Redesigning a three-helix minibinder, one question at a time

Target, a dinitrogenase iron-molybdenum cofactor biosynthesis domain-containing protein from Desulfurococcaceae: MRVALPVAESRGVLYLIPHFGRAGKFAVVEVSDGWRVVEVFDNPGLRLEGRGRAEAIAEALSAREVSTVIVYEVGPGAFSHLKARGFRILGFKEKPKAPVKLETVLEEFEKGGLVELEQPNEEEHG
Starting binder, an 86-residue minibinder: QLLKPATPEEKEKLRKIFRDLMRERRRKKKFRTKEEEEEFRKEQREIRDSFEALVKSVENEEDLKRLRKWVLKQYQKEIKEIEKEN

Here is the predicted structure of the unmutated complex.
């Protein structure tokens, strides 16, 4: 199956970005017996606001046959849009210390350590 | 509506804040073993790399303000936790 994560790259290493819709890029990962990154693409909503941002992201993910996302945190607007489009939204039971490498996130996913979020989990930052 | 762009100058201000936080984080940490020190140094490198990835990815002023708040909250908390461990 395909999952997507909001990411950024430094020195060849991908990191999970804390804010779902504000990442510069998304990684698409094929998960079967193991995992591999099959694409990294620019966030099409990065310069948009609110509903337009969430819709552009959801459309781009759907076009890549992604219906599951893994997040560090997600805000109410993005959560509502993704759920309305039938996405599964996976997160951490307890948020790990950021930054988190993509590899670490996918290892946690493979061993069943992630949970489906039932509500947005973005903290108010002011 | 398009968001106001993040400028290189504002990004550099955030980098300076981050560098000061990382210096303080390192200064406050006391190591019991050489292995603990090496693991901490590896963690510091990863934090710096991930921070640079985050800053490069930010394109608008509002997202930069949110990142600044997050960086301050996250690492001031960590520094306080390190002080308690000492």
């Amino acid at each position: 199956m395909r999952v997507a994560l909001p990411v950024a790259e430094s020195r060849g290493v991908l990191y999970l970005i804390p804010h779902f819709g504000r990442a510069g890029k998304f990684a698409v990962v094929e998960v079967s017996d193991g995992w591999r990154v099959v694409e990294v693409f620019d966030n099409p909503g990065l310069r948009l606001e609110g509903r337009g941002r969430a819709e552009a992201i959801a459309e781009a993910l759907s076009a890549r046959e992604v219906s599951t996302v893994i997040v560090y945190e997600v805000g109410p607007g993005a959560f509502s849009h993704l759920k309305a489009r039938g996405f599964r939204i996976l997160g951490f039971k307890e948020k790990p210390k950021a930054p988190v490498k993509l590899e670490t996130v996918l290892e946690e996913f493979e061993k069943g350590g992630l949970v489906e979020l039932e509500q947005p989990n973005e903290e108010e930052h002011g | 509506q398009l968001l106001k762009p993040a400028t290189p100058e504002e990004k550099e201000k955030l980098r300076k804040i981050f560098r000061d936080l990382m210096r303080e984080r390192r200064r406050k940490k006391k190591f019991r073993t050489k292995e603990e020190e090496e693991e901490f140094r590896k963690e510091q490198r990863e934090i710096r790399d991930s921070f640079e990835a985050l800053v490069k990815s930010v394109e608008n002023e509002e997202d930069l303000k949110r990142l600044r708040k997050w960086v301050l909250k996250q690492y001031q908390k960590e520094i306080k936790e390190i002080e308690k461990e000492n």

The site on the target is mostly loop, with a few strand residues and one helical arginine. Its nonpolar part includes A8, I17, P18, A98 and P99, with Y15, H19, Y72 and H125 adding aromatic rings. Around these sit positive charges at R22, K97 and K101, and negative ones at E9 and E123. The binder meets this surface mainly with helices 2 and 3, while helix 1 stays near the edge. Every structure and every outcome below comes from computation; nothing here has been measured at the bench.

Each variant is compared with the parent sequence, meaning the best design so far. Mutations join the parent sequence only when the variant outranks it.

What does R25H/K69R/Y75S do, with one mutation on helix 1 and two on helix 3?

Prediction: the variant's affinity is about the same as the parent's, so the parent sequence stays. Binder R25 sits near target K97, an unfavorable pairing of positive charges, and H25 makes no lasting contact. K69 rests against target H125 and G126 and hydrogen-bonds to the backbone of G126; R69 only grazes H125. Y75 has a marginal touch on A98 and P99, which S75 loses. Elsewhere, binder K77 gains a salt bridge with target E123, while I47 loses P99. These small gains and losses may roughly cancel.

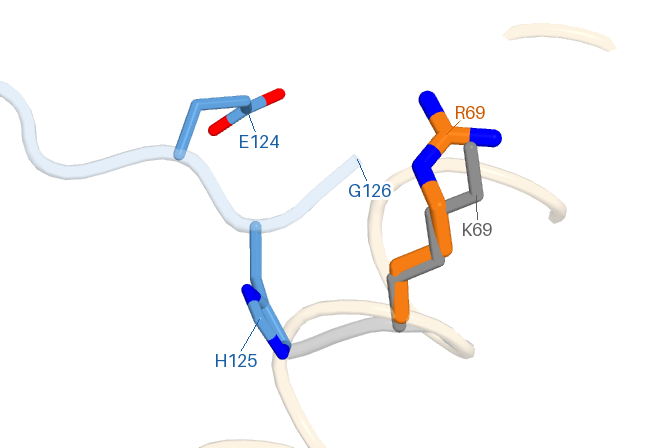
Close-up of K69R near target residues E124, H125 and G126, with the old side chain in gray, the new one in orange and the target in blue. In every panel, a dashed line is a polar contact in that particular model; the text follows the consensus of the predictions, so the two can differ.

Can helix 2 take E46R/D49W while helix 3 takes Q74D?

Prediction: this is a poorer predicted binder, and the parent sequence is kept. In the parent, binder E46 forms a salt bridge with target K101. D49 pairs with target R11, lies against Y15, and hydrogen-bonds to S10 through its own backbone. Q74 makes only slight contact with K97 and A98. The model does not settle on a reliable pose for the variant, so its new contacts can't be read. One plausible factor is charge: R46 would bring a positive side chain toward a lysine, and W49 gives up the acid facing R11.

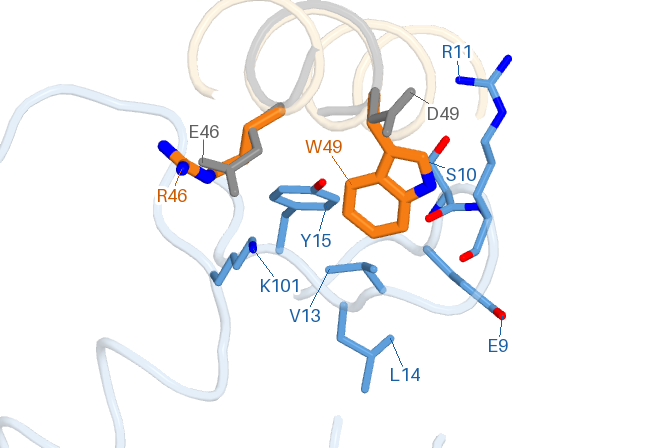
Close-up of D49W and E46R, laid onto the earlier design's pose, near target residues S10, R11, Y15 and K101.

Does E46K/D49Y/E78Q, with two mutations on helix 2 and one on helix 3, fare any differently?

Prediction: the variant is expected to be a weaker binder than the parent, which carries on unchanged. The parent's E46 and D49 make the salt bridges to target K101 and R11 described above, and E78 lies against K97. All three mutations remove a negative charge, and K46 puts a positive one in its place. With so many basic target residues nearby, that loss may matter, though the variant's pose is too uncertain to show what replaces the old contacts.

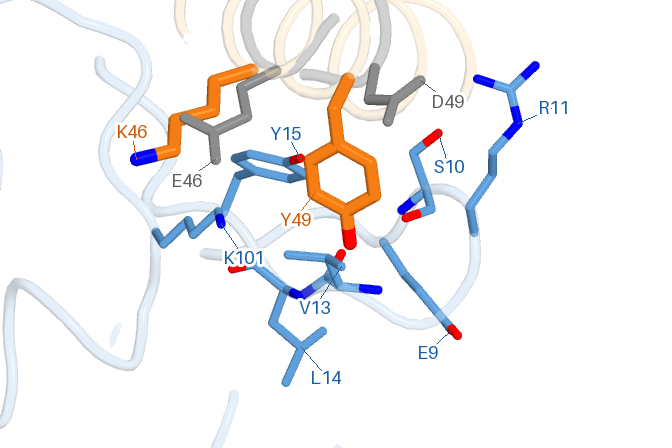
Close-up of D49Y and E46K, laid onto the earlier design's pose, near target residues S10, R11, Y15 and K101.

What follows from L3Y/R25K/E59D, which touches the first loop, helix 1 and the loop before helix 3?

Prediction: no real change in affinity, and the parent sequence stands. Binder L3 rests on target E49, whereas Y3 turns to R47, with both contact and a hydrogen bond. K25 loses the parent arginine's proximity to K97. D59 keeps the salt bridge that E59 makes with R47 but lets go of L46. On helix 2, I47 trades P99 for A98, and D49 loses its contact with R11. The shorter acid at 59 probably serves about as well because it has the same charge.

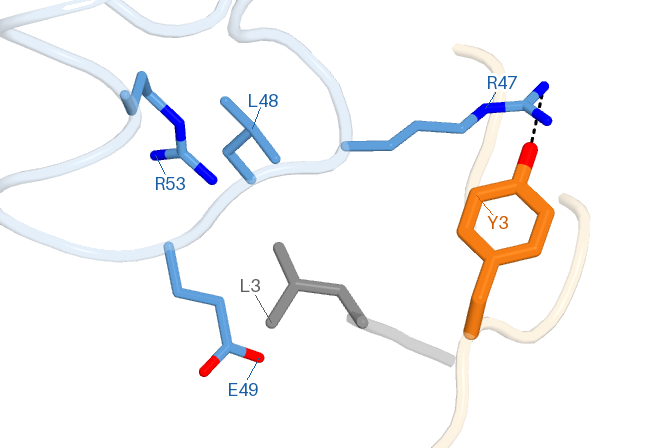
Close-up of L3Y near target residues R47, L48, E49 and R53.

How does the design respond to L3K/D49T/W70N, spread over the first loop, helix 2 and helix 3?

Prediction: the modelled interface deteriorates, so the parent sequence remains. W70 is the broadest contact of the three, covering target P18, H19, A98 and H125. L3 touches E49, and D49 holds R11, Y15 and S10. No dependable pose emerges for the variant. Asparagine is small and polar, so N70 would likely cover this largely nonpolar patch poorly, but the three mutations can't be separated.

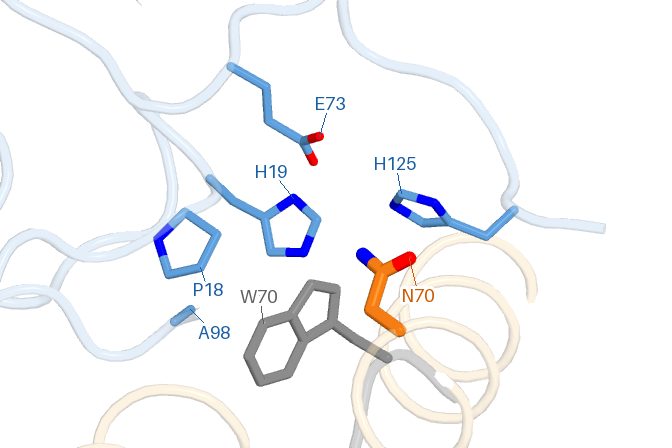
Close-up of W70N near target residues P18, H19, A98 and H125.

Are the acids replaceable in E43D/E59P/D63T, on helix 2, the loop and helix 3?

Prediction: predicted affinity holds level, with nothing carried forward. Binder E43 has a salt bridge with target K97 that D43 does not keep. P59 retains the contact with L46 but not the salt bridge to R47. T63 still touches R22, without the salt bridges D63 makes to R22 and R53. Meanwhile A53 gains Y15, L54 gains P99 and S57 gains A8. The added nonpolar contacts may offset the lost charge pairs.

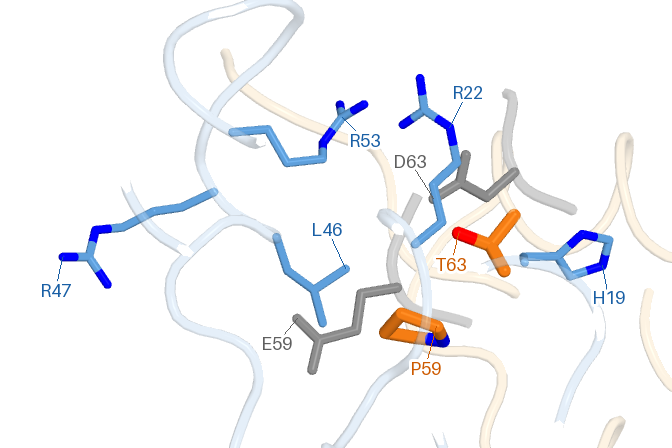
Close-up of D63T and E59P near target residues H19, R22, L46, R47 and R53.

What if L2D/E59Y/R66E changes two loop positions and reverses a charge on helix 3?

Prediction: it comes out as a poorer predicted binder than the parent, which is retained. L2 has no lasting target contact to lose. E59 touches L46 and pairs with R47, while R66 lies against target R22 despite their matching charges. On paper, E66 should suit R22 better, yet the ranking falls. The variant's pose is unreliable, so the contacts offer no explanation; Y59, which removes the acid facing R47, is one possible contributor.

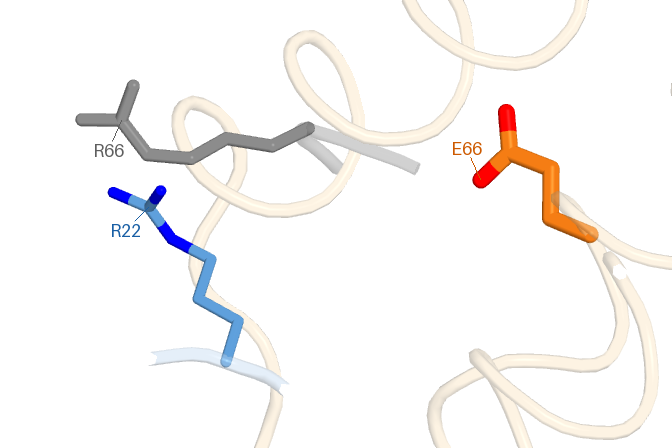
Close-up of R66E, laid onto the earlier design's pose, near target residue R22.

Does Q1M/L2V/K73I, with two mutations at the start of the chain and one on helix 3, shift the balance?

Prediction: the variant and the parent are level, and the parent sequence is unchanged. M1 brushes target R47 and L48 where Q1 brushed E49, and position 2 remains out of contact. K73 makes a salt bridge with target E123; I73 gives that up and rests against H125 instead. The new nonpolar contact may compensate for the lost charge pair.

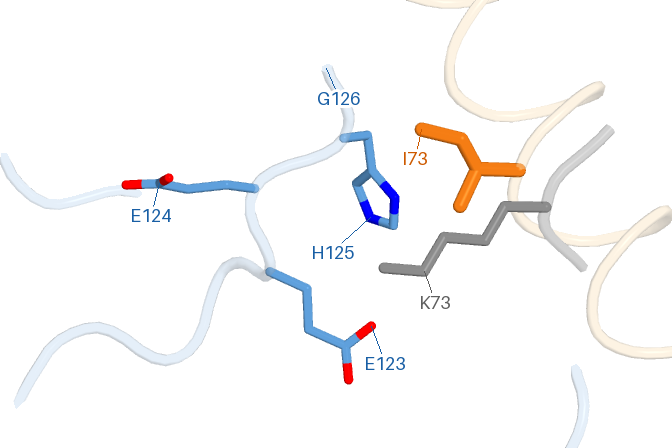
Close-up of K73I near target residues E123, E124, H125 and G126.

Can the middle of helix 2 accept D49A/S50R, alongside L3H in the first loop?

Prediction: predicted affinity is lower, and the parent sequence survives intact. S50 sits against target Y15 and P99, next to D49 with its links to R11, Y15 and S10, while L3 touches E49. The variant has no trustworthy pose. A large, charged R50 may be hard to fit where a small serine sits, and A49 cannot replace the acid's charge. Which mutation costs most is unknown.

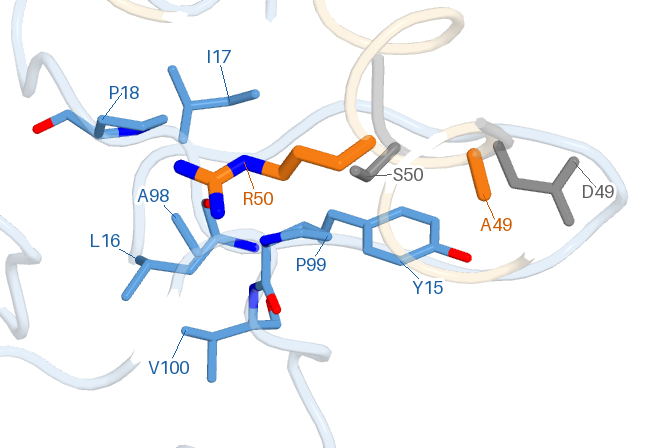
Close-up of S50R and D49A, laid onto the earlier design's pose, near target residues Y15, P18, A98 and P99.

What does E46Q/L54Y/E59D do, with two mutations on helix 2 and one in the loop?

Prediction: the variant is expected to be a much stronger binder, and all three mutations enter the parent sequence. Y54 keeps the contacts L54 had with target I17 and P18, then adds H19 through both contact and a hydrogen bond. Q46 leaves K101 and rests on P99. D59 preserves the salt bridge with R47 and touches L46 and R47. L3 also gains contacts with R47 and L48. Tyrosine's mix of aromatic surface and polar group suits this patch and may explain part of the gain, though no variant tests it alone.

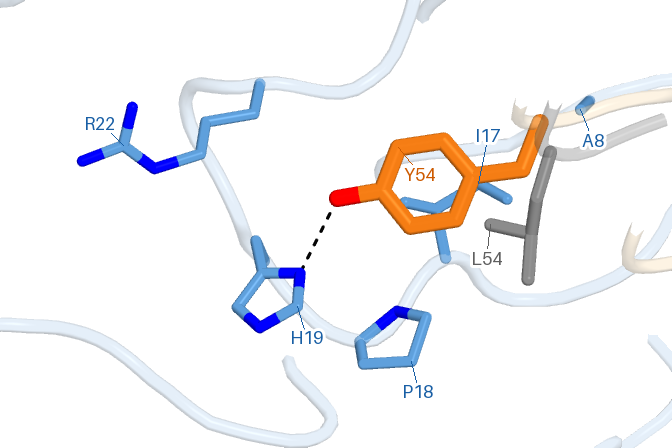
Close-up of L54Y near target residues A8, I17, P18, H19 and R22.

Starting from that sequence, what comes of Q1N/S50G/Q74N, in the first loop, helix 2 and helix 3?

Prediction: the modelled interface improves, and these mutations are carried forward too. The binder shifts in its pose. N1 loses the slight contacts of Q1, and G50 only skims target Y15 and P99, which S50 touched more firmly. N74 now lies against K97, where Q74 had no lasting contact. Q46 regains K101, I47 reaches A98, and Y54 hydrogen-bonds to the backbone of L16, while L3 loses R47 and L48. The smaller G50 may allow a closer fit, but the shift blurs any single cause.

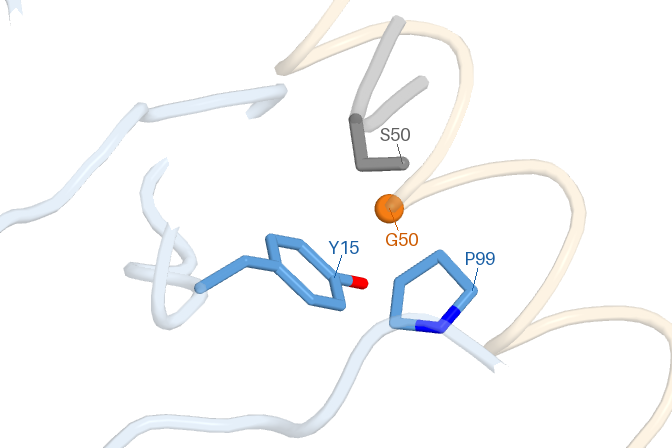
Close-up of S50G near target residues Y15 and P99.

Is R41E/R66E/L72I, one mutation on helix 2 and two on helix 3, an improvement?

Prediction: no, it is a poorer predicted binder, and the parent sequence stays. Positions 41 and 72 make no lasting target contact before or after. In the parent's present pose, binder R66 touches target H19 and forms a salt bridge with E122, though it lies near the like-charged R22. E66 rests against R22 but now sits close to two acids, E122 and E124. That repulsion is a likely cost. K69 also loses H125.

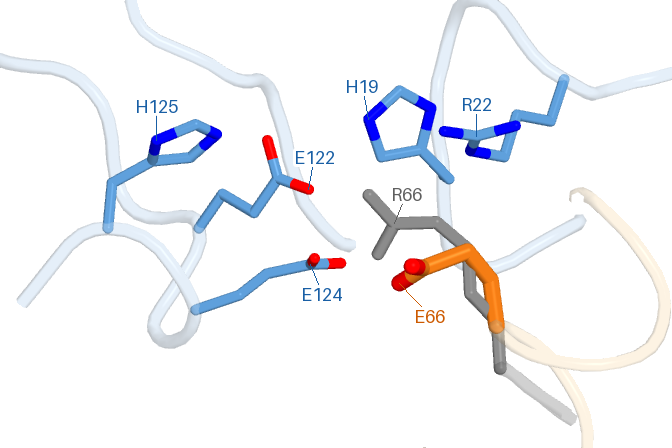
Close-up of R66E near target residues H19, R22, E122, E124 and H125.

How much does I47V/E52R/W70Y alter, with two mutations on helix 2 and one aromatic swap on helix 3?

Prediction: predicted affinity is much lower, and nothing is kept. W70 spans target P18, Y72, K97, A98 and P99 and hydrogen-bonds to Y72; Y70 holds only P18 and Y72. V47 moves from A98 to P99, and R52 lands near the like-charged R11. D49 loses Y15, and Y75 loses its hydrogen bond to the backbone of K97. The smaller ring at 70 probably covers too little, although the other two mutations may share the blame.

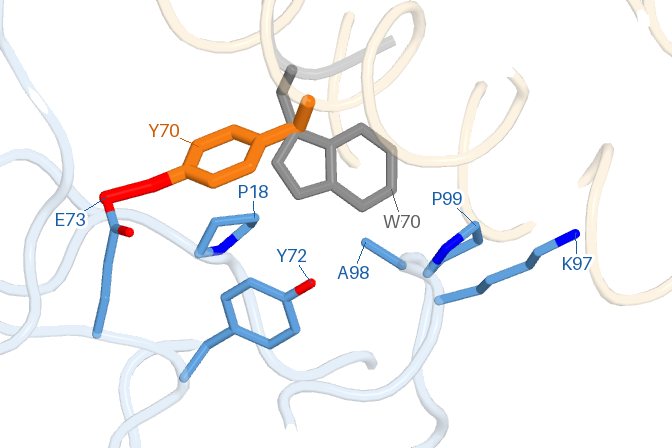
Close-up of W70Y near target residues P18, Y72, K97, A98 and P99.

And I47L/S57T/D63R, again two on helix 2 and one on helix 3?

Prediction: the variant is expected to be a far weaker binder, leaving the parent sequence as it was. D63 has a salt bridge with target R22. R63 still touches R22 and hydrogen-bonds to its backbone, but the charges now match instead of attracting, a probable penalty. L47 exchanges A98 for K97, T57 loses the faint touches S57 had on A8 and I17, and Y54 gives up L16 and P99.

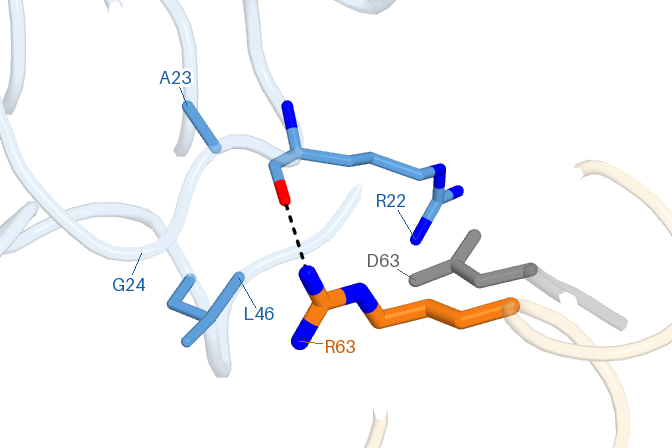
Close-up of D63R near target residues R22, A23, G24 and L46.

What is the effect of Q46E/I47M/K65E, two neighbors on helix 2 and one position on helix 3?

Prediction: predicted affinity is higher, and the three mutations join the parent sequence. E46 keeps Q46's contact with target K101 and adds a salt bridge, a natural match of opposite charges that may help. M47 stays on A98, as I47 did. Position 65 has no lasting contact in either version. Y75 gains K97, while Y54 loses L16 and A53 loses E9, so the improvement comes with some losses.

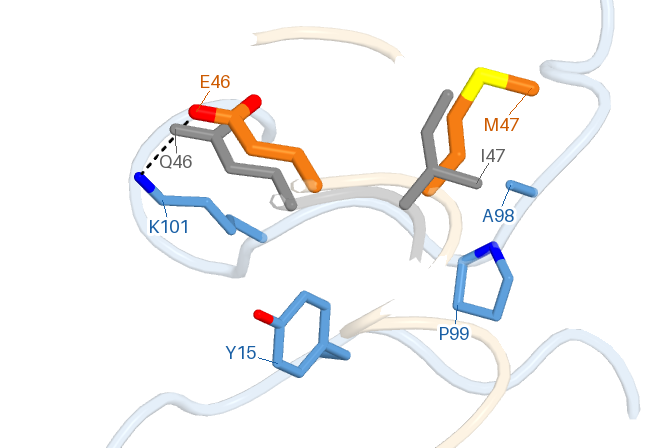
Close-up of Q46E and I47M near target residues Y15, A98, P99 and K101.

Do the acids in E10Q/D59E/E78D, on helix 1, the loop and helix 3, add anything?

Prediction: the variant ranks below the parent, which is left alone. Position 10 touches nothing on the target either way. E59 gains L46 and a salt bridge with R47, D78 gains a salt bridge with K97, and so does the unmutated E43. Against that, M47 loses A98, and W70 loses K97 and its hydrogen bond to Y72. Perhaps the new charge pairs do not repay the disturbed contacts around W70, but the contacts alone do not settle it.

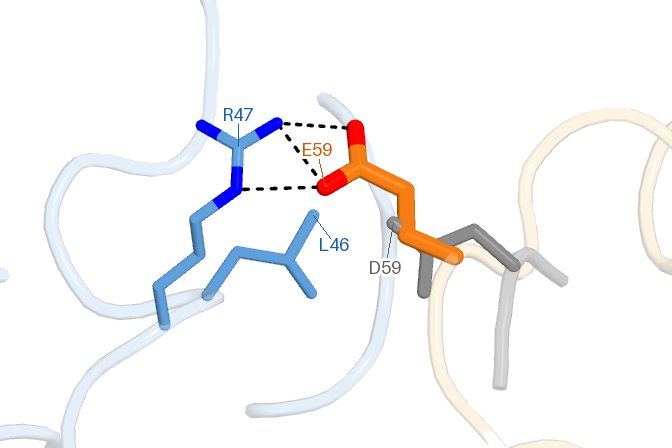
Close-up of D59E near target residues L46 and R47.

The parent sequence at this point is the best design overall, with a predicted affinity far above that of the starting binder. It carries Q1N, I47M, S50G, L54Y, E59D, K65E and Q74N; position 46 has returned to its original glutamate.

Final binder: NLLKPATPEEKEKLRKIFRDLMRERRRKKKFRTKEEEEEFRKEQREMRDGFEAYVKSVDNEEDLERLRKWVLKNYQKEIKEIEKEN

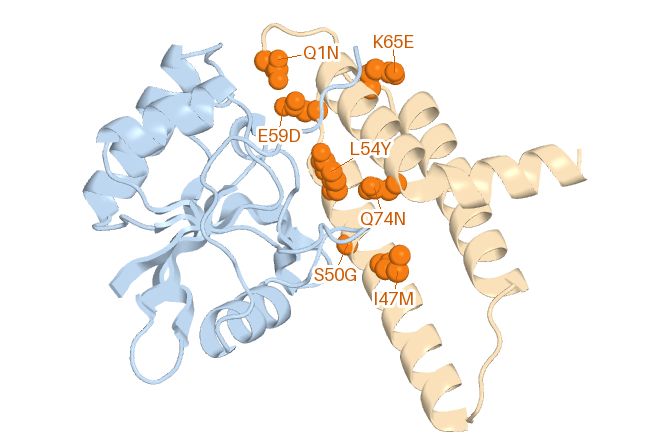
The whole final complex, with the target in pale blue, the binder in pale orange and the side chains that differ from the start as orange spheres.

What does this target want from a binder? The predictions favor a broad aromatic anchor on helix 3. W70 covers P18, Y72, K97, A98 and P99, and both replacements, asparagine and tyrosine, appear in variants that rank lower. On helix 2, Y54 suits the I17, P18 and P99 surface, while M47 rests on A98; valine and leucine at 47 occur only in much poorer variants. These positions call for substantial nonpolar or aromatic side chains, but their neighbor at 50 seems better kept small.

Charge matters around that core. An acid at 46 matches K101, and although glutamine also appears in a stronger variant, lysine and arginine appear only in weaker ones. An acid at 63 matches R22; threonine is tolerated in one early variant, while arginine accompanies a large drop. At 49, aspartate is the safer choice, since all four replacements tried there come with lower rankings. R66 is best left basic, near E122, and N74 and Y75 work well together against K97. K73 pairs with E123, though isoleucine costs nothing visible in the starting design.

The things to avoid are positive side chains facing K101 or R22, a shrunken or polar residue at 70, and extra salt bridges bought at the expense of the central contacts. Because mutations were always tested in groups, these are leanings drawn from predictions, and single-mutation tests would be needed to firm them up.